Designing a nanobody against Immunity protein 22

This site on Immunity protein 22, from Clostridiaceae, mixes acidic side chains with aliphatic and aromatic ones. A binder has to cover the greasy surface while compensating nearby carboxylates for the water they lose.

Target sequence: MNTKRIYEFLEKQGLDEIDEIEYKEKIAVFNFVYTFDEAEIEAAKAYANDNYEDKGEDVWYDEYFLPYLVDIAVDNVKDIVEDLAEEFDLNFDFVTYELDRNFFEQCEFVLVVSDKDVQFDIDKVLDDLEL

Starting nanobody: EVQLVESGGGLVQTGDSLRLSCAASGSKHSLRRAAWFRQAPGKQRELVARVGALDKTYYADFAKVRFTISRDTAKQTVYLQMSSLRPEDTAVYYCAVRKIKGTYWGQGTQVTVSS

Structure prediction before any mutation:
């Protein structure tokens, strides 16, 4: 597994603040952010406005606005990582951090990849690294 | 499990400066993404500043000019330097780190700014 080429692939797809976290031979860990553009933020606002039924600011953010943004980020990152895994012949899994109403312009991810003949449990990786 | 301990709070006068510290236990990754929040009486907890894994910093509008977040990875400590303090800065200040399973909070340190 060539982690430098994996890093460059992720960077070329427009993901930001990409950092490799040392873990184990044949299992690489990447931490990065997906940065929302203005159109994505405005779409999430429109979705929340249409659906929260005037039930208050907490419902607007927690049930509609933030989940909508997370779904956009996850869908886009999944597409990127599936292409990565096919090109480099990798197993992968990823998770996102909870998005915060006080700072929602970026969604943070942890991506774990391994050689095709190596299995991992992402929950164990996260626990081992205290992520 | 990470433990966070804030220190440096106290009673100060308008215009004073104060430096808050947050020490973390655990692995060297415990402060990769760290933040300071504050909560004034009767108000919601609000973000003051955060620092990301590559040292990129973010500030709430009220903090951009007067406050500075920093991190010393060798000491596993995050700081909040506050200057030109005002009575409206009176609050309990909390250090936080974000983990996949949720946000971990310190116990808080009281900052009281008198006129």
């Amino acid at each position: 597994m060539n982690t430098k080429r994996i890093y460059e692939f992720l960077e070329k797809q427009g993901l930001d603040e990409i950092d490799e976290i040392e873990y184990k031979e044949k299992i690489a860990v990447f931490n990065f952010v997906y940065t929302f553009d203005e159109a994505e933020i405005e779409a999430a606002k429109a979705y929340a406005n249409d659906n929260y039924e005037d039930k208050g600011e907490d419902v607007w953010y927690d049930e509609y606005f933030l989940p909508y943004l997370v779904d956009i980020a996850v869908d886009n990152v999944k597409d990127i990582v599936e292409d990565l895994a096919e090109e480099f012949d990798l197993n992968f899994d990823f998770v996102t951090y909870e998005l915060d109403r006080n700072f929602f312009e970026q969604c943070e991810f942890v991506l774990v990849v391994s050689d095709k003949d190596v299995q991992f449990d992402i929950d164990k990786v996260l626990d081992d690294l205290e992520l | 499990e990470v433990q966070l301990v804030e220190s440096g709070g106290g009673l100060v006068q308008t215009g004073d400066s104060l430096r808050l510290s947050c020490a973390a236990s655990g692995s060297k990754h415990s402060l990769r993404r760290a933040a300071w929040f504050r909560q004034a009486p009767g108000k919601q907890r609000e973000l003051v500043a955060r620092v990301g894994a590559l040292d990129k910093t973010y500030y709430a509008d009220f903090a951009k000019v007067r406050f500075t977040i920093s991190r010393d990875t060798a000491k596993q400590t995050v700081y909040l330097q506050m200057s030109s303090l005002r009575p409206e800065d009176t609050a309990v200040y909390y250090c936080a780190v974000r983990k996949i399973k949720g946000t971990y909070w310190g116990q808080g340190t009281q900052v009281t700014v008198s006129s």

Numbering runs sequentially along each chain rather than by an antibody scheme. All structures are modelled, so every binding effect is a prediction, not a measurement.

Trial 1. Problem: Would you expect the binder mutations R50V, Y58E and K101Y to destabilise the complex? Solution: No, they are predicted to stabilise it, and the variant becomes the running best. In CDR3, Y101 trades lysine's salt bridge with target D127 for a hydrogen bond to D123 and packing against D123 and L126. In CDR2, position 50 loses its bridge to target E108, and position 58 its hydrogen bonds to target E17 and Q106. The new ring may outweigh these losses, but its contribution is not isolated.

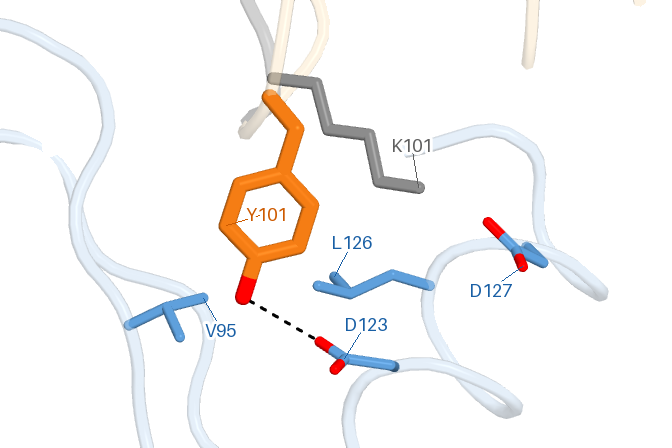
K101Y beside target D123, L126 and D127, with the old side chain gray, the new one orange and target residues blue. Here and below, any dashes link polar atoms that lie close in one sampled model; a bond that most other predictions lack is treated as absent in the text.

Trial 2. Problem: What is the net effect of H29N on binding? Solution: A predicted gain, which is carried forward. This CDR1 position gives up packing against target I21 and L129 and hydrogen-bonds to the L129 backbone, which may suit a small amide better than a ring.

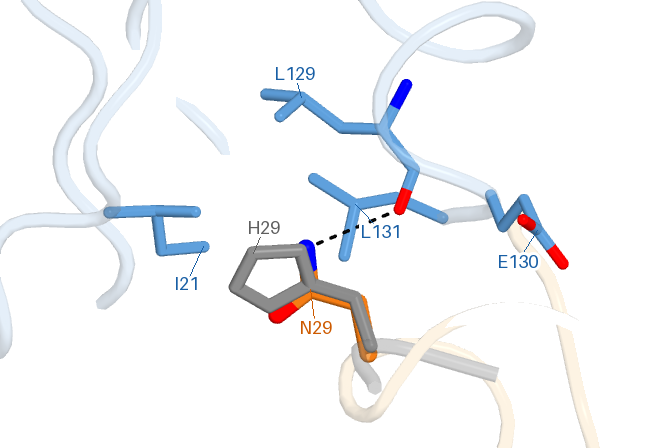
H29N near target I21 and L129.

Trial 3. Problem: Do S30V and R98E together improve, impair or maintain binding? Solution: They are expected to improve it, and both stay. In CDR1, V30 rests against target E130 where serine made a hydrogen bond. In CDR3, position 98 loses a salt bridge with target D100 and brings a negative charge near the target's own E98. These contacts do not readily explain the gain.

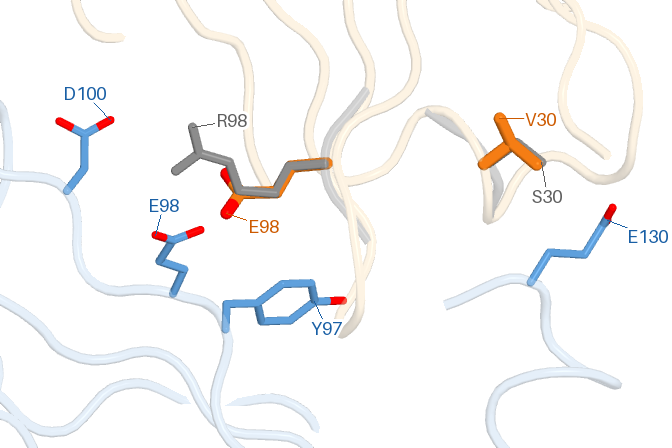
R98E and S30V with target E98, D100 and E130.

Trial 4. Problem: Would the G26Y, S27G and Y101F variant bind better or worse than the running best? Solution: Far worse, by prediction. The binder shifts, and none of the mutated residues keeps a lasting contact. Losing the hydrogen bonds from S27 to target E130 and from Y101 to target D123 may be responsible, as may the added bulk at 26.

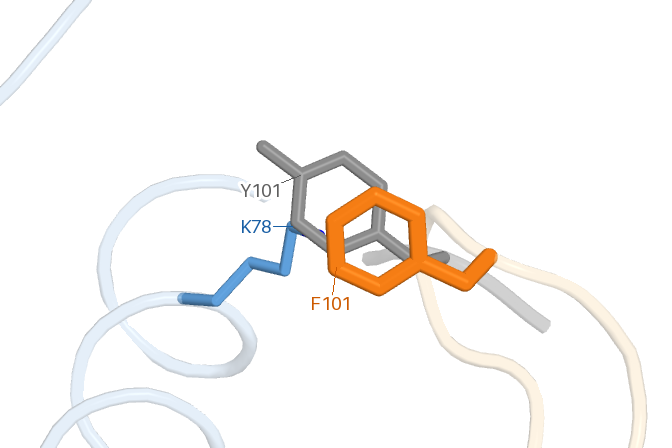
Y101F with target K78, the old binder overlaid on the new pose.

Trial 5. Problem: Should K56S be considered a downgrade from the running best? Solution: Yes, a predicted downgrade. This CDR2 lysine forms a salt bridge with target E17 and a hydrogen bond with target Q106. Serine, short and neutral, only grazes E17.

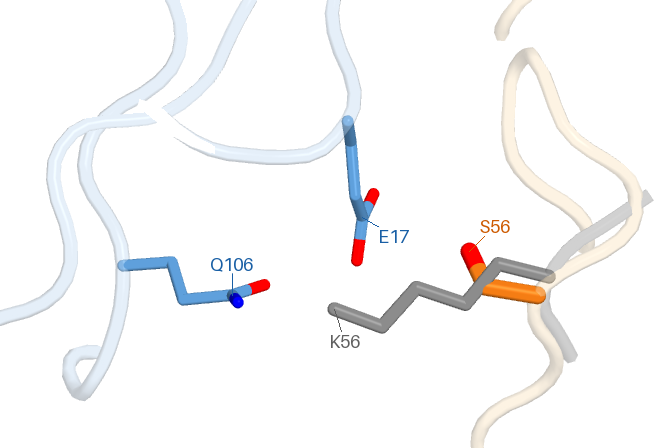
K56S beside target E17 and Q106.

Trial 6. Problem: Do S27D, L54F and E98H make this a weaker binder? Solution: Yes, much weaker in the model. D27 loses serine's hydrogen bonds to target E130 and sets an acid against it, which may be repulsive. F54 in CDR2 still lies against target E17 and D19, while H98 brushes target Y97. No single mutation can be assigned the blame.

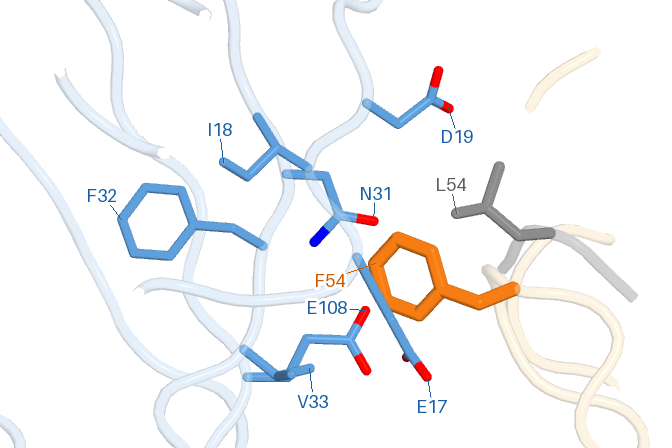
L54F among target E17, D19 and N31.

Trial 7. Problem: Would you expect E58A and K99G to destabilise the complex? Solution: Yes, the predicted destabilisation is large, and the binder cannot be placed reliably. In the running best, E58 lies against target F103, and K99 against target E130 and L131. Trimming both plausibly removes that packing, and glycine may loosen CDR3.

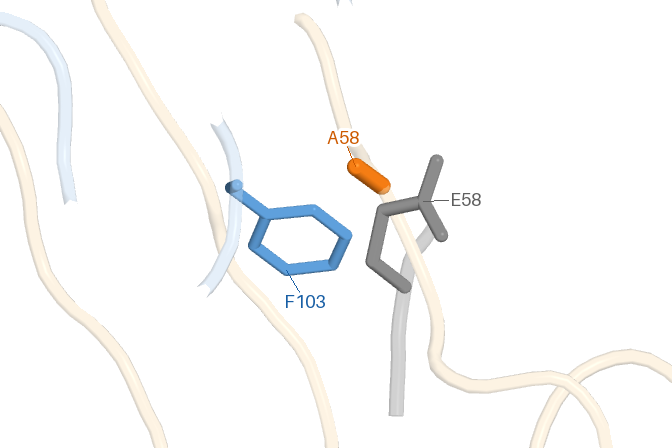
E58A with target F103.

Trial 8. Problem: What is the net effect of R33S, E98K and I100L? Solution: A large computed loss, with no dependable bound structure. Beforehand, R33 in CDR1 bridges to target E108, binder E98 sits near target E98, and I100 in CDR3 nestles among target V95, T96, Y97 and L126. The missing arginine is a plausible cause, but the charge reversal and altered branching could also matter.

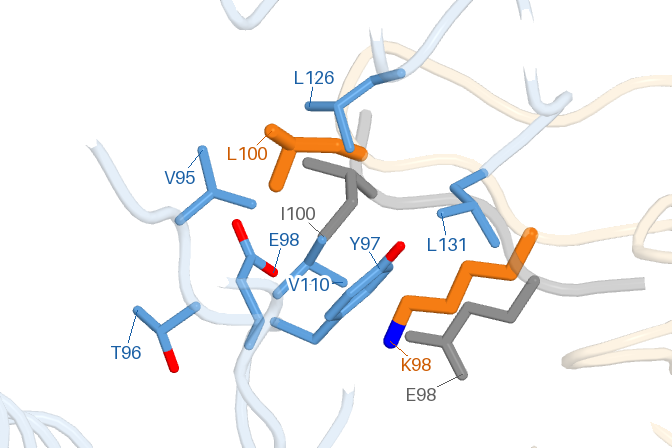
I100L and E98K with target V95, Y97, E98 and L126.

Trial 9. Problem: Do E58Y and E98R improve, impair or maintain binding? Solution: They are expected to impair it greatly. Y58 contacts target F103 as glutamate does, and R98 gains packing with target Y97 and a bridge to target D100. These attractive-looking contacts leave the loss unexplained, although it agrees with trials 1 and 3, which include the opposite mutations.

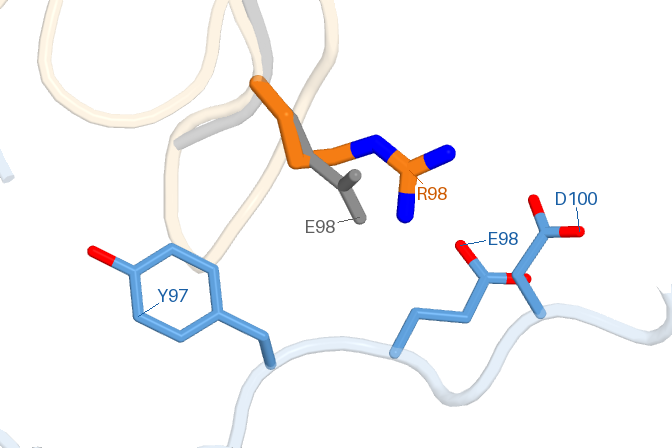
E98R near target Y97, E98 and D100.

Trial 10. Problem: Would the R32F variant bind better or worse than the running best? Solution: Worse, as modelled. The CDR1 phenylalanine touches target I21, N31 and L131, but cannot reproduce arginine's salt bridge to D19 or hydrogen bond to N31. Packing apparently does not repay these polar interactions.

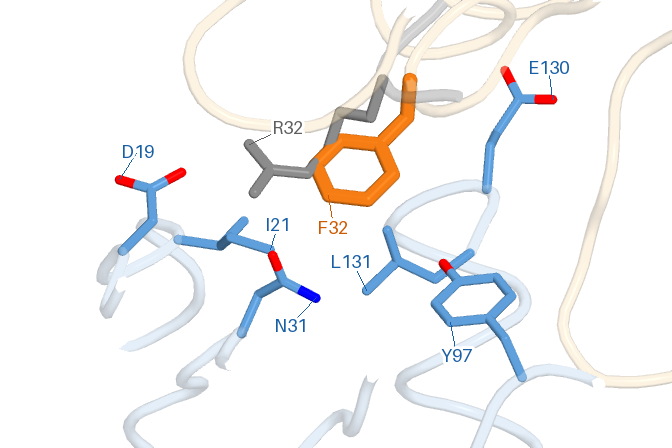
R32F among target D19, I21, N31 and L131.

Trial 11. Problem: Is K56N a downgrade from the running best? Solution: Yes, it is predicted to be. Asparagine hydrogen-bonds to target E17, but the salt bridge and the bond to target Q106 disappear. Together with K56S, this suggests that lysine's charge and reach matter beyond polarity alone.

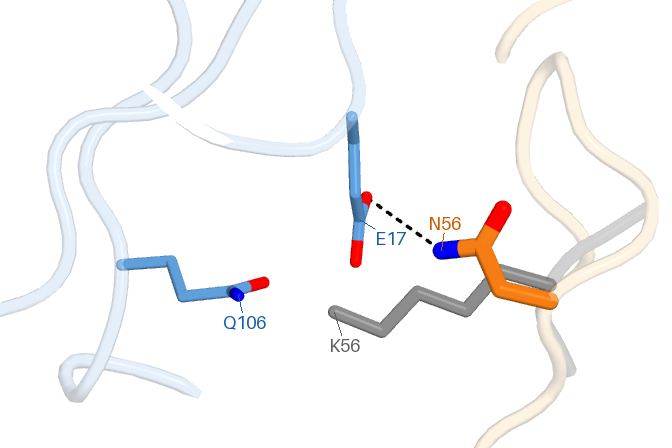
K56N beside target E17 and Q106.

Trial 12. Problem: Does V50R make this a weaker binder? Solution: No, a stronger one by prediction, and the new running best. Valine's contact with target F103 gives way to a salt bridge with target D100, which probably supplies the gain. The starting arginine pairs with target E108 instead, so a restored residue can find a different partner once its surroundings change.

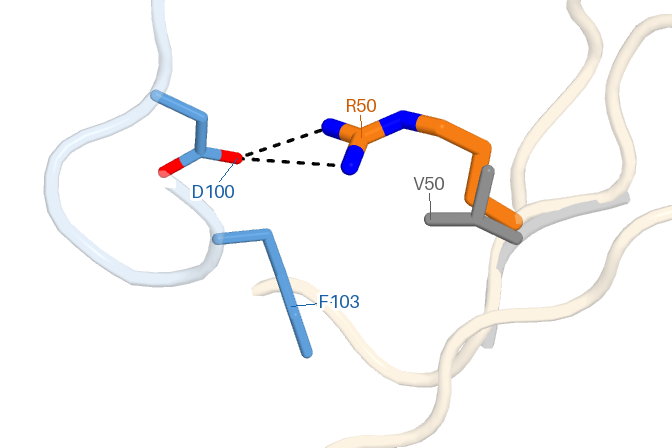
V50R with target D100 and F103.

Trial 13. Problem: Would you expect R32K, R33S and E98S to destabilise the complex? Solution: Yes, severely in the prediction, which finds no convincing placement. Binder E98 only skims target Y97, whereas the arginines bridge to target D19 and E108. Their removal seems the likelier cause, especially as R33S also features in trial 8.

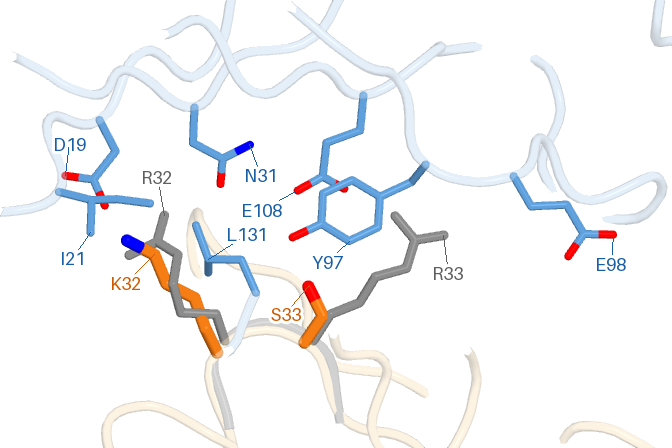
R32K and R33S near target D19, N31 and E108, the variant overlaid on the earlier pose.

Trial 14. Problem: What is the net effect of K56S with Y101R? Solution: A predicted loss in binding. Serine again forfeits the bonds to target E17 and Q106. R101 bridges to target D123 but lacks tyrosine's packing against D123 and L126. Since K56S is unfavourable alone, the arginine's own effect is unclear.

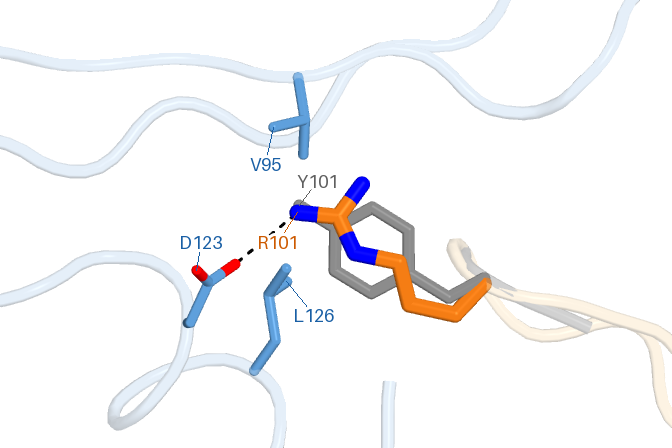
Y101R beside target D123 and L126.

Trial 15. Problem: Do R50P, L54F and I100L improve, impair or maintain binding? Solution: They are expected to impair it sharply. P50 loses the bridge to target D100, and framework L47 leaves target F103. F54 exchanges target D19 for N31, F32 and V33, while L100 keeps most of isoleucine's contacts. Proline may also distort the backbone, but the effects cannot be separated.

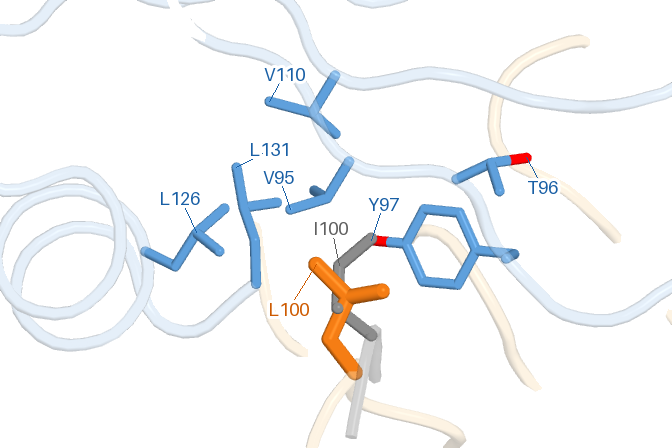
I100L among target V95, Y97, L126 and L131.

The overall best comes from trial 12. It carries H29N, S30V, Y58E, R98E and K101Y, and is predicted to bind far better than the start.

Final nanobody: EVQLVESGGGLVQTGDSLRLSCAASGSKNVLRRAAWFRQAPGKQRELVARVGALDKTEYADFAKVRFTISRDTAKQTVYLQMSSLRPEDTAVYYCAVEKIYGTYWGQGTQVTVSS

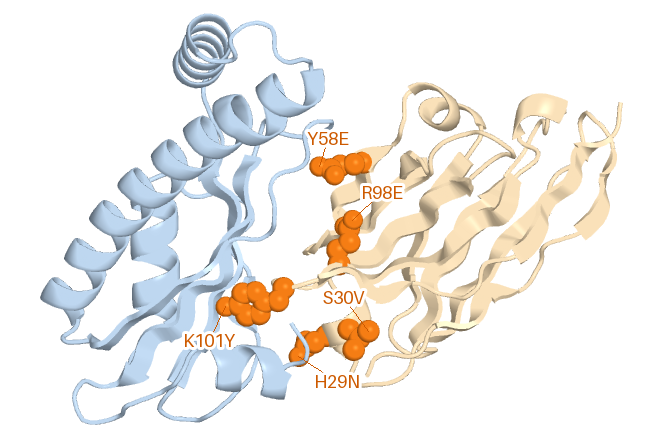
The final complex, target pale blue and binder pale orange, with side chains that differ from the start as orange spheres.

The predictions favour long, positive binder side chains facing particular target acids: R32 at D19, R50 at D100 and K56 at E17, each supported by single mutations, and probably R33 at E108. In CDR3 they favour I100 against the target's hydrophobic patch around V95 and L126, with Y101 adding a ring and a hydrogen bond. In CDR1 they favour small polar residues at 27 and 29, alongside V30, to hold target L129 and E130.

They argue against removing these charges and hydrogen bonds, and equally against assuming that more positive charge always helps: the preferred binder has glutamate at 58 and 98, for reasons its contacts do not reveal. Proline at 50, phenylalanine at 54, glycine at 99 and leucine at 100 also warrant caution, though each is tested only alongside other mutations.